A lone glutamate sits among the greasy side chains of the site considered here, an unusual neighbour for a cluster of phenylalanine, valine, methionine and isoleucine. The target is a mycothiol-dependent maleylpyruvate isomerase metal-binding domain-containing protein from Actinomycetota, possibly just one domain of it.

Target sequence: MDSVTALERAYESMRNATADLGPAQMTAPSQCDGWDVKTLLNHVFGVGWMFTLVNQGQALGEDSGDVVGTDPALACREVAAANIAAWKIDGAFDGDRTYPFGSFPAPRALLINVGEIAVHAWDVAKSTGQDASIDSGVAALLWDFYNSLPLEAFREHGAFGPVVPVPESAPVADRVLGLIGFQPLAVRAA

The starting design was a 65-residue minibinder: MKKTKLDKLFEKAIKIIKEYFKKHKPSASEIEEYLKEKLKDDEAKKIIILFSPFNFAMLIEEVLE

Predicted starting complex, target first:
């Protein structure tokens, strides 16, 4: 699966997760410790806008910290359309991209973008009582990407939690989540 | 394209974080507290919202190089 297709599928999952959220769901705890769902959505949509603007060579602008506002479904549709379109422009994969968290070749920056959207879409769905899954093609892409990283250093610094054991026979989405320290409910519900 | 005020803030934040890593093994929450100490409140908010497990992981990789 190419990475732009993966981003599109990740945003489809996010669209589904945010389509019908109510106020009680917005205040529910997320799988990211210390964040409620609204905080998580403000993070992920803010990051989506950041990837968009940096890829367009534009200034990041002033952010109020509340990108979601009162309509998470609309906020999702707006950032998804802009973020996907920014990776389809001519020359989108040329050169490096610079972010507060580092400077990367454009193809690597897209993989980071995909991971942000896909895993946080799973988080929103899980945290609000919906069916929580990562698209199998997206998960396969993230499995390869995350296994190329210095994962022990990430765990040592607390960026990822300890590995959550998942059988090799489990869906690759569950294996990705366990690799980065999230609990897939399918293992627990058995 | 000329660097904006926000681009300069991001460069400043990266330098602050790299100096902290030289002396410590920080968690994401420790990075947030250090940024609040070194930056104005509105500046720190703009940077902190960008840190999740994934972005913090990428920052660790950048610093360790």
């Amino acid at each position: 699966m190419d990475s732009v297709t993966a981003l599109e599928r990740a945003y489809e999952s996010m669209r589904n997760a945010t389509a019908d959220l109510g106020p009680a769901q917005m205040t529910a705890p997320s799988q990211c410790d210390g964040w409620d769902v609204k905080t998580l959505l403000n993070h992920v949509f803010g990051v989506g806008w950041m990837f968009t603007l940096v890829n367009q060579g534009q200034a990041l602008g002033e952010d109020s910290g509340d990108v979601v506002g009162t309509d998470p479904a609309l906020a999702c549709r707006e950032v998804a359309a802009a973020n996907i379109a920014a990776w389809k422009i001519d020359g989108a994969f040329d050169g490096d991209r610079t972010y507060p968290f580092g400077s990367f070749p454009a193809p690597r920056a897209l993989l980071i973008n995909v991971g942000e959207i896909a895993v946080h879409a799973w988080d929103v769905a899980k945290s609000t009582g919906q069916d929580a899954s990562i698209d199998s093609g997206v998960a396969a892409l993230l499995w390869d990407f995350y296994n190329s990283l210095p994962l022990e250093a990430f765990r040592e610094h607390g960026a990822f939690g300890p590995v959550v054991p998942v059988p090799e026979s489990a869906p690759v989405a569950d294996r990705v989540l366990g690799l980065i320290g999230f609990q897939p409910l399918a293992v627990r519900a058995a | 394209m000329k660097k904006t005020k926000l681009d300069k803030l991001f460069e400043k934040a990266i330098k602050i974080i790299k100096e902290y890593f030289k002396k410590h093994k920080p968690s994401a929450s420790e990075i947030e507290e250090y940024l609040k100490e070194k930056l104005k409140d509105d500046e720190a908010k703009k940077i902190i919202i960008l840190f999740s497990p994934f972005n913090f992981a990428m920052l660790i990789e950048e610093v360790l190089e």

The glutamate is target E116, on a helix, and the site also takes in neighbouring helices, a short strand and several loops. All structures and effects were computed rather than measured, with each effect judged by comparing modelled interfaces. Every mutant was built on the best design so far, called the reference, and compared with it.

## Mutant 1: N55F

Binder N55 lay in helix 4. It had no contacts to speak of, because the starting design could not be placed on the target with confidence.

With phenylalanine there, the modelled interface improved, and this mutant became the reference. The new ring settled against target H43, V47, F101, I112 and E116. A large nonpolar side chain probably suited this mostly hydrophobic pocket better than a small amide did, giving the binder an anchor.

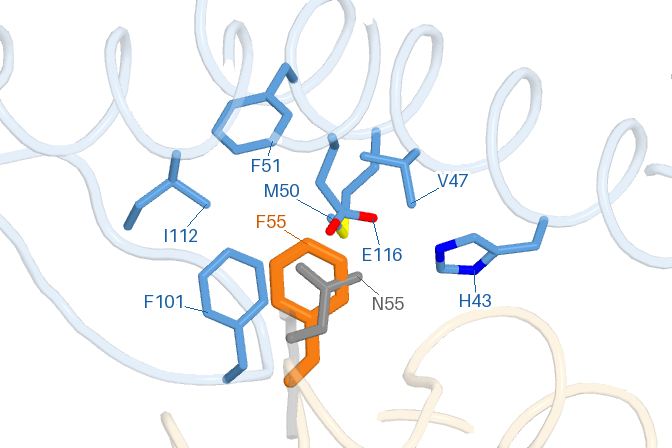
N55F near target H43, V47, F101, I112 and E116, with the old side chain in gray, the new one in orange and the target's residues in blue. These views use one predicted model apiece and draw its polar contacts as dashes; the description keeps to bonds found in a majority of the models.

## Mutant 2: F54L

The adjacent binder residue, F54, rested against target F154 and F160.

The predicted effect of leucine was negative, so the reference stood. L54 reached the same rings and binder P53 picked up target A159, but binder S52 lost target W35 and F55 lost target H43. Leucine may have filled the space less well than a flat aromatic ring, unsettling its neighbours.

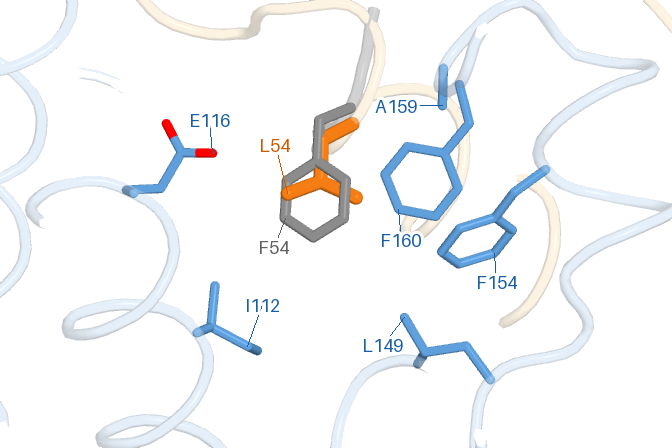
F54L beside target L149, F154, A159 and F160.

## Mutant 3: E62Q

Near the end of helix 4, binder E62 lay against G102 of the target's strand.

Changing the acid to an amide brought a predicted gain and was carried forward. Q62 touched target F104 as well as G102, and binder F54 gained target L149, although F55 lost H43. Glutamine is about the size of glutamate but uncharged, so it was plausibly easier to bury beside an aromatic ring and a stretch of backbone.

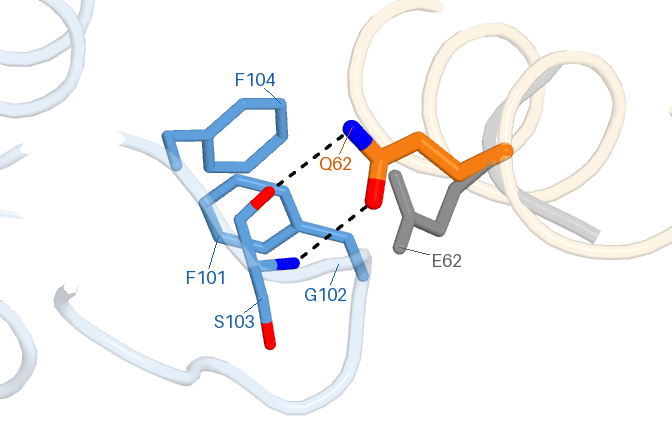
E62Q alongside target F101, G102, S103 and F104.

## Mutant 4: L6R+F51Y

Binder L6, in helix 1, leaned on target L60. Binder F51, in helix 3, lay against target P100 and F101.

The pair was predicted to impair binding severely and was dropped. The binder no longer had a reliable placement. Both substitutions brought polar groups to nonpolar contacts, a possible cause, but this mutant alone could not apportion the loss.

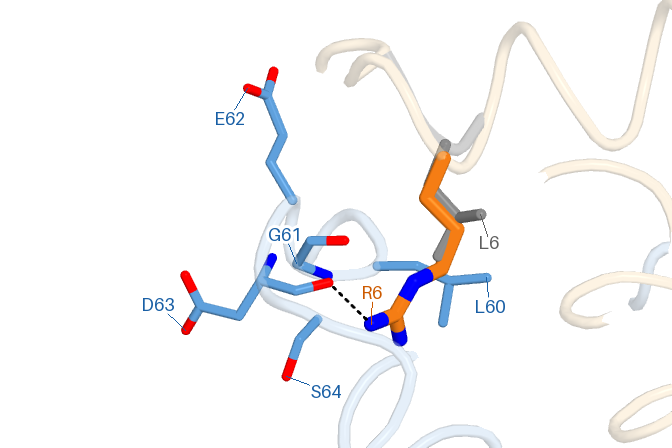
L6R near the target loop running from L60 to S64.

## Mutant 5: I14S

Binder I14, in helix 1, only grazed target P100.

Serine produced a large predicted loss, and isoleucine stayed. S14 actually formed a hydrogen bond to the backbone of target P100, so the contacts did not explain the result. Isoleucine may have supported the binder's own hydrophobic core, a job that a small polar residue would do poorly.

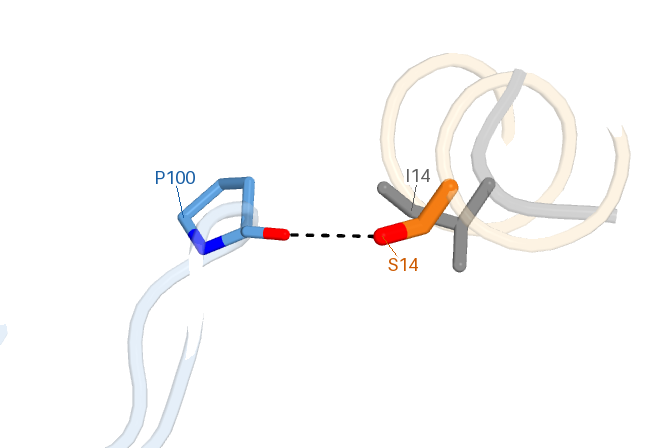
I14S next to target P100.

## Mutant 6: F51Y

Here the binder ring lying against target P100 and F101 received a hydroxyl, with no other substitution.

The modelled interface deteriorated sharply, leaving the reference as it was. Y51 touched the same residues, so the contacts gave no clear cause. The hydroxyl may have been crowded, or buried without a partner. Since tyrosine was damaging by itself, it could account for much of the loss in mutant 4, and the effect of L6R remained unknown.

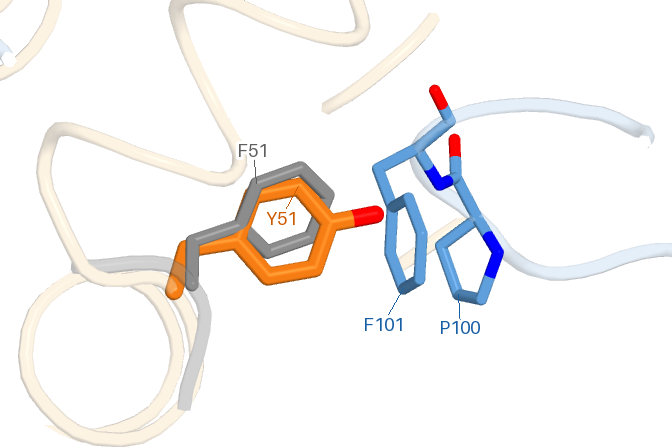
F51Y with target P100 and F101.

## Mutant 7: I60L

Binder I60, in helix 4, touched target H157.

Its isomer leucine was expected to hurt and was not kept. L60 still met H157, but neighbouring binder E61 lost its contact with that histidine. Moving the branch point of the side chain perhaps altered how the helix sat against H157, even though size and hydrophobicity were preserved.

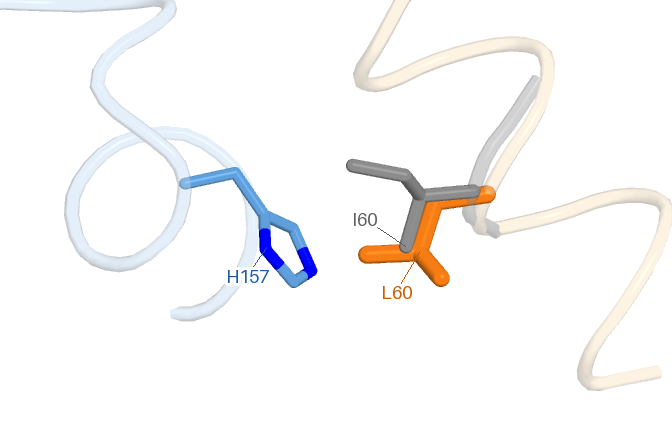
I60L beside target H157.

## Mutant 8: F55V+A57R

In the reference, binder F55 was surrounded by target V47, M50, F101, I112 and E116, while binder A57 sat against target F154 and H157.

The predicted effect was strongly negative, and both substitutions were discarded. The model could no longer position the binder confidently. Valine may have left the pocket underfilled, and arginine may have been too bulky for the place alanine occupied. Either or both could have been responsible.

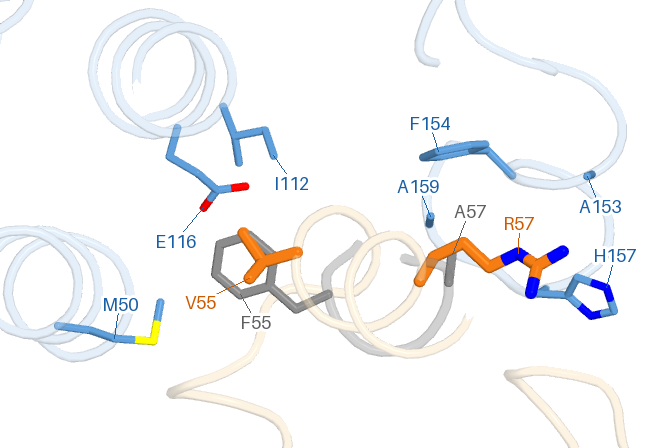
F55V+A57R among target M50, I112, E116, F154 and H157.

## Mutant 9: A28S

Binder A28, in helix 2, made a backbone-to-backbone hydrogen bond with target H157.

With serine, the modelled interface was essentially unchanged, and the reference kept its alanine. S28 preserved that bond and added another to the backbone of H157. Elsewhere, binder F55 regained target H43 while F54 lost target L149. The extra bond probably earned little because a hydroxyl must give up its bonds to water to form one.

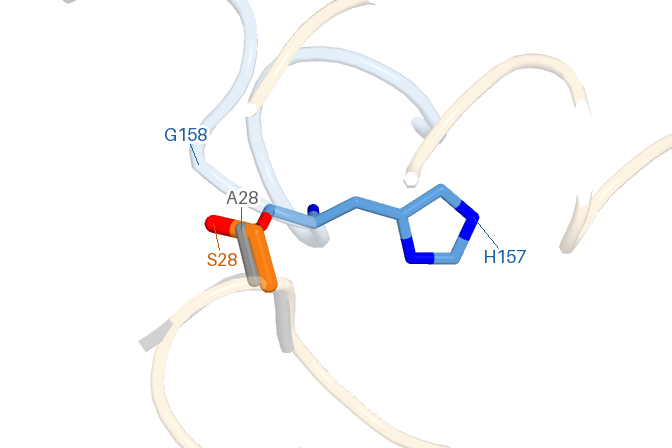
A28S next to target H157 and G158.

## Mutant 10: F55L

This time binder F55 was replaced alone, in its pocket of target V47, M50, F101, I112 and E116.

Leucine was predicted to impair binding, so phenylalanine remained. L55 held on to F101 and E116 but no longer reached V47, M50 or I112. Binder S52 and P53 gained target H43 and A159 respectively, while E61 lost target H157. Together with the asparagine and valine variants, this suggested that the pocket needed bulk as well as hydrophobicity.

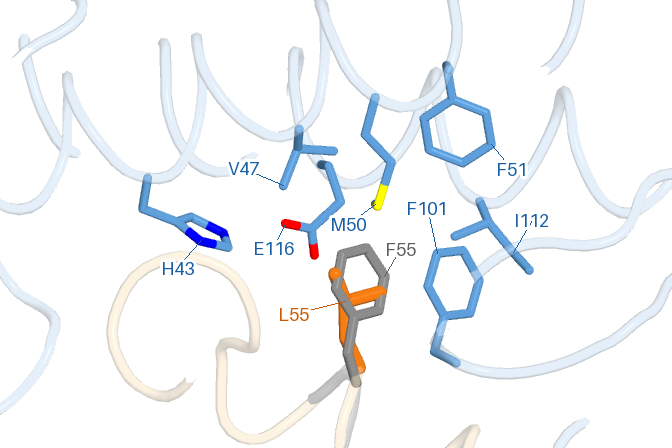
F55L within the pocket of target V47, M50, F101, I112 and E116.

## Mutant 11: S52V

Binder S52, in the loop between helices 3 and 4, touched target W35.

Valine was expected to hurt badly and was rejected. No dependable arrangement of the complex emerged. A branched side chain without a hydroxyl may have disturbed the short turn that positions binder F51, F54 and F55.

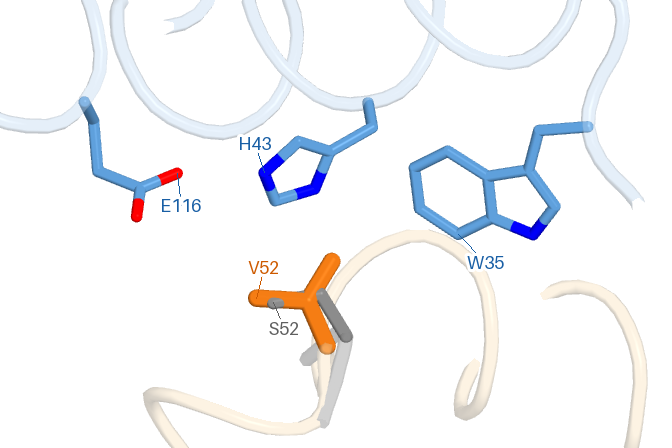
S52V near target W35, H43 and E116.

## Mutant 12: M1H+L6N+D7Q

These substitutions lay at the binder's N-terminal end. M1 touched target G57, Q58 and A59, and L6 touched target L60. D7 lay against target A59 and L60 and hydrogen-bonded to the backbone of L60.

Together they were predicted to improve binding, giving a new reference. H1 touched only Q58, and Q7 kept the A59 contact and the bond to L60. N6 lay against target G61 and E62 and hydrogen-bonded to the backbone of target G61 and D63. Farther away, binder I49 gained target N42, F54 traded L149 for E116, and F55 recovered H43.

Amides suit exposed backbone, and removing an aspartate may have eased repulsion from this acidic loop. No single substitution could be credited, however.

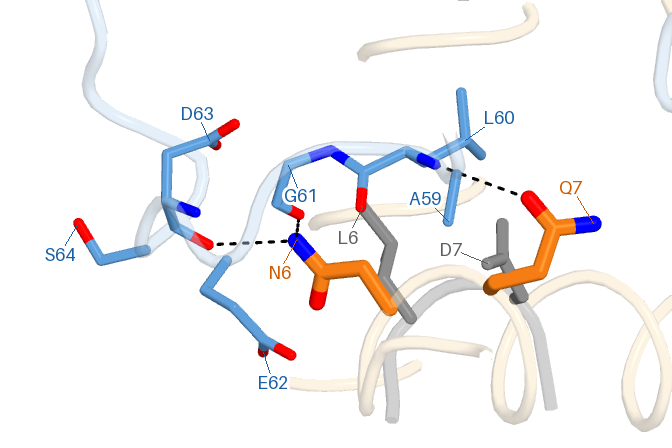
L6N+D7Q along the target loop from A59 to S64.

## Mutant 13: F10W

Binder F10, in helix 1, bridged target L60 and P100.

The larger ring gave a predicted loss and was not adopted. W10 touched the same residues, but the bonds from binder N6 and Q7 to the backbone of target D63 and L60 disappeared, as did the contact of F54 with target E116. The extra bulk may have nudged helix 1 away from the loop.

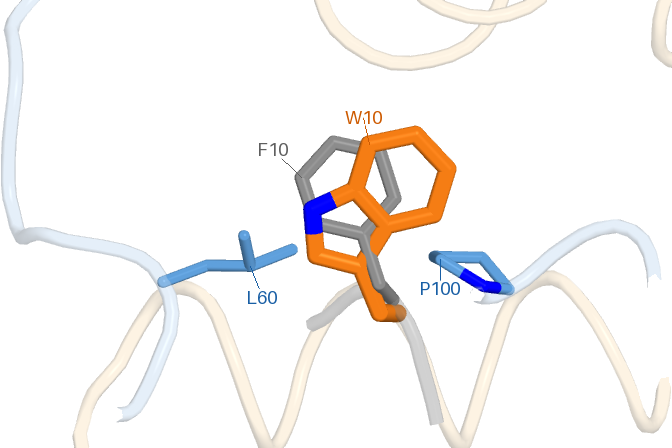
F10W with target L60 and P100.

## Mutant 14: A28M+I49K+F54Y

Binder A28 had its backbone bond to target H157. Binder I49 lay against target T39, N42 and H43, with a backbone hydrogen bond to H43, and F54 touched target E116, F154 and F160.

The modelled interface deteriorated greatly, and the reference was retained. M28 made no consistent contact, K49 merely brushed target H43, S64 and G65, and Y54 lay against target I112, E116, Y146 and F160. The whole binder shifted, with helix 1 finding different partners and T4 and N6 losing bonds to the target loop. Added bulk or polarity could have displaced it, but the individual effects could not be separated.

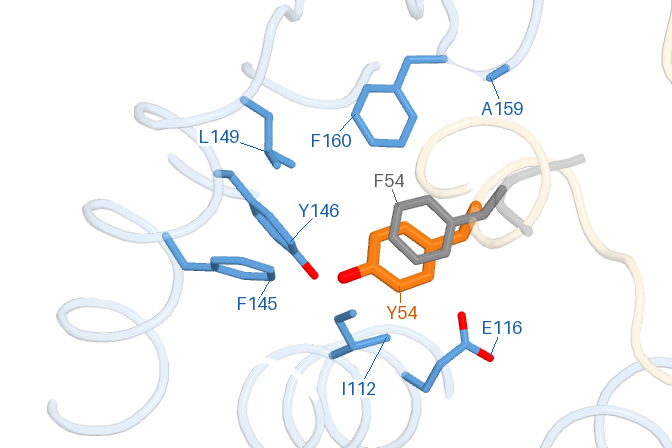
F54Y among target I112, E116, Y146 and F160.

## Mutant 15: K2L+E65Q

Both positions lay at the binder's ends. K2 made only glancing contact with target A59, and E65 had no lasting partner.

The predicted effect was positive, and the pair joined the reference. Neither new side chain touched the target consistently, although binder K25 gained a contact with target H157. The contacts offered little explanation, and any benefit of removing these charges was presumably indirect.

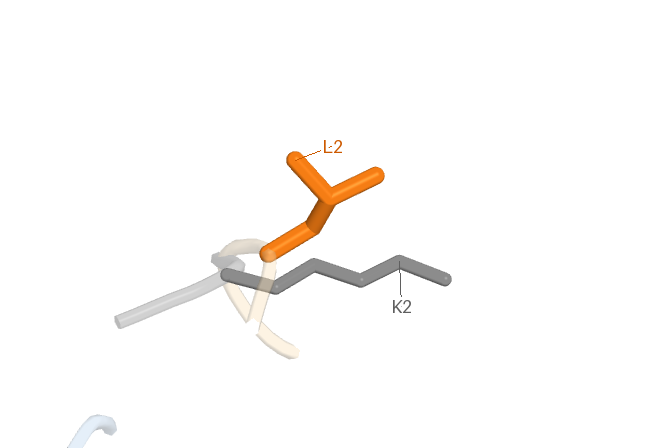
K2L, with no target residue close enough to be drawn.

## Mutant 16: K46Y+A57R+E61M

Binder K46 hydrogen-bonded to the backbone of target D63 and touched S64. Binder A57 sat against target F154 and H157, and E61 lay against target P150, F154 and H157, hydrogen-bonding to the histidine.

A large predicted loss followed, and the reference was unchanged. The binder's position became uncertain. Two side chains that made hydrogen bonds had been replaced, and arginine again occupied what was probably a tight space. A57R appeared in two mutants with large predicted losses but never alone, so it remained only a suspect.

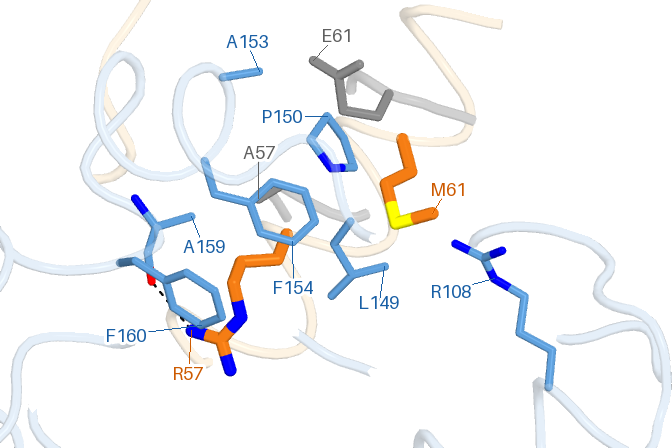
E61M+A57R near target P150, A153 and F154.

## What this target wants

The best design overall was mutant 15, which carried M1H+K2L+L6N+D7Q+N55F+E62Q+E65Q. Its modelled interface was far better than that of the start and was predicted with confidence.

Final sequence: HLKTKNQKLFEKAIKIIKEYFKKHKPSASEIEEYLKEKLKDDEAKKIIILFSPFFFAMLIEQVLQ

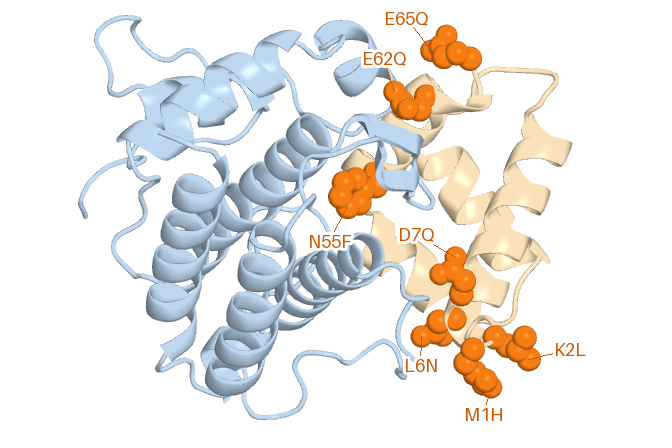
The final complex, with the target in pale blue, the binder in pale orange and the side chains that differ from the start as orange spheres.

The predictions favored an aromatic centre. Binder position 55 needed a large nonpolar side chain, with phenylalanine filling the pocket of target H43, V47, M50, F101, I112 and E116. Phenylalanine was also preferred at 54, against target F154 and F160, at 51, against target P100 and F101, and at 10, between target L60 and P100. Binder L50, M58 and L59 extended this hydrophobic surface but were never varied.

Around that centre, the predictions favored polar side chains facing target backbone. Neutral Q62 bonded to target S103 in the final model, and N6 and Q7, supported only as part of a group, bonded to the loop from target L60 to D63. Serine was preferred in the turn at 52 and isoleucine at 14 and 60, while position 28 accepted alanine or serine.

The substitutions to avoid, by these predictions, were leucine at 54, 55 or 60, tyrosine at 51, tryptophan at 10, serine at 14 and valine at 52. Arginine at 57 and replacements of binder K46, I49 or E61 called for caution, though they were tested only in combination.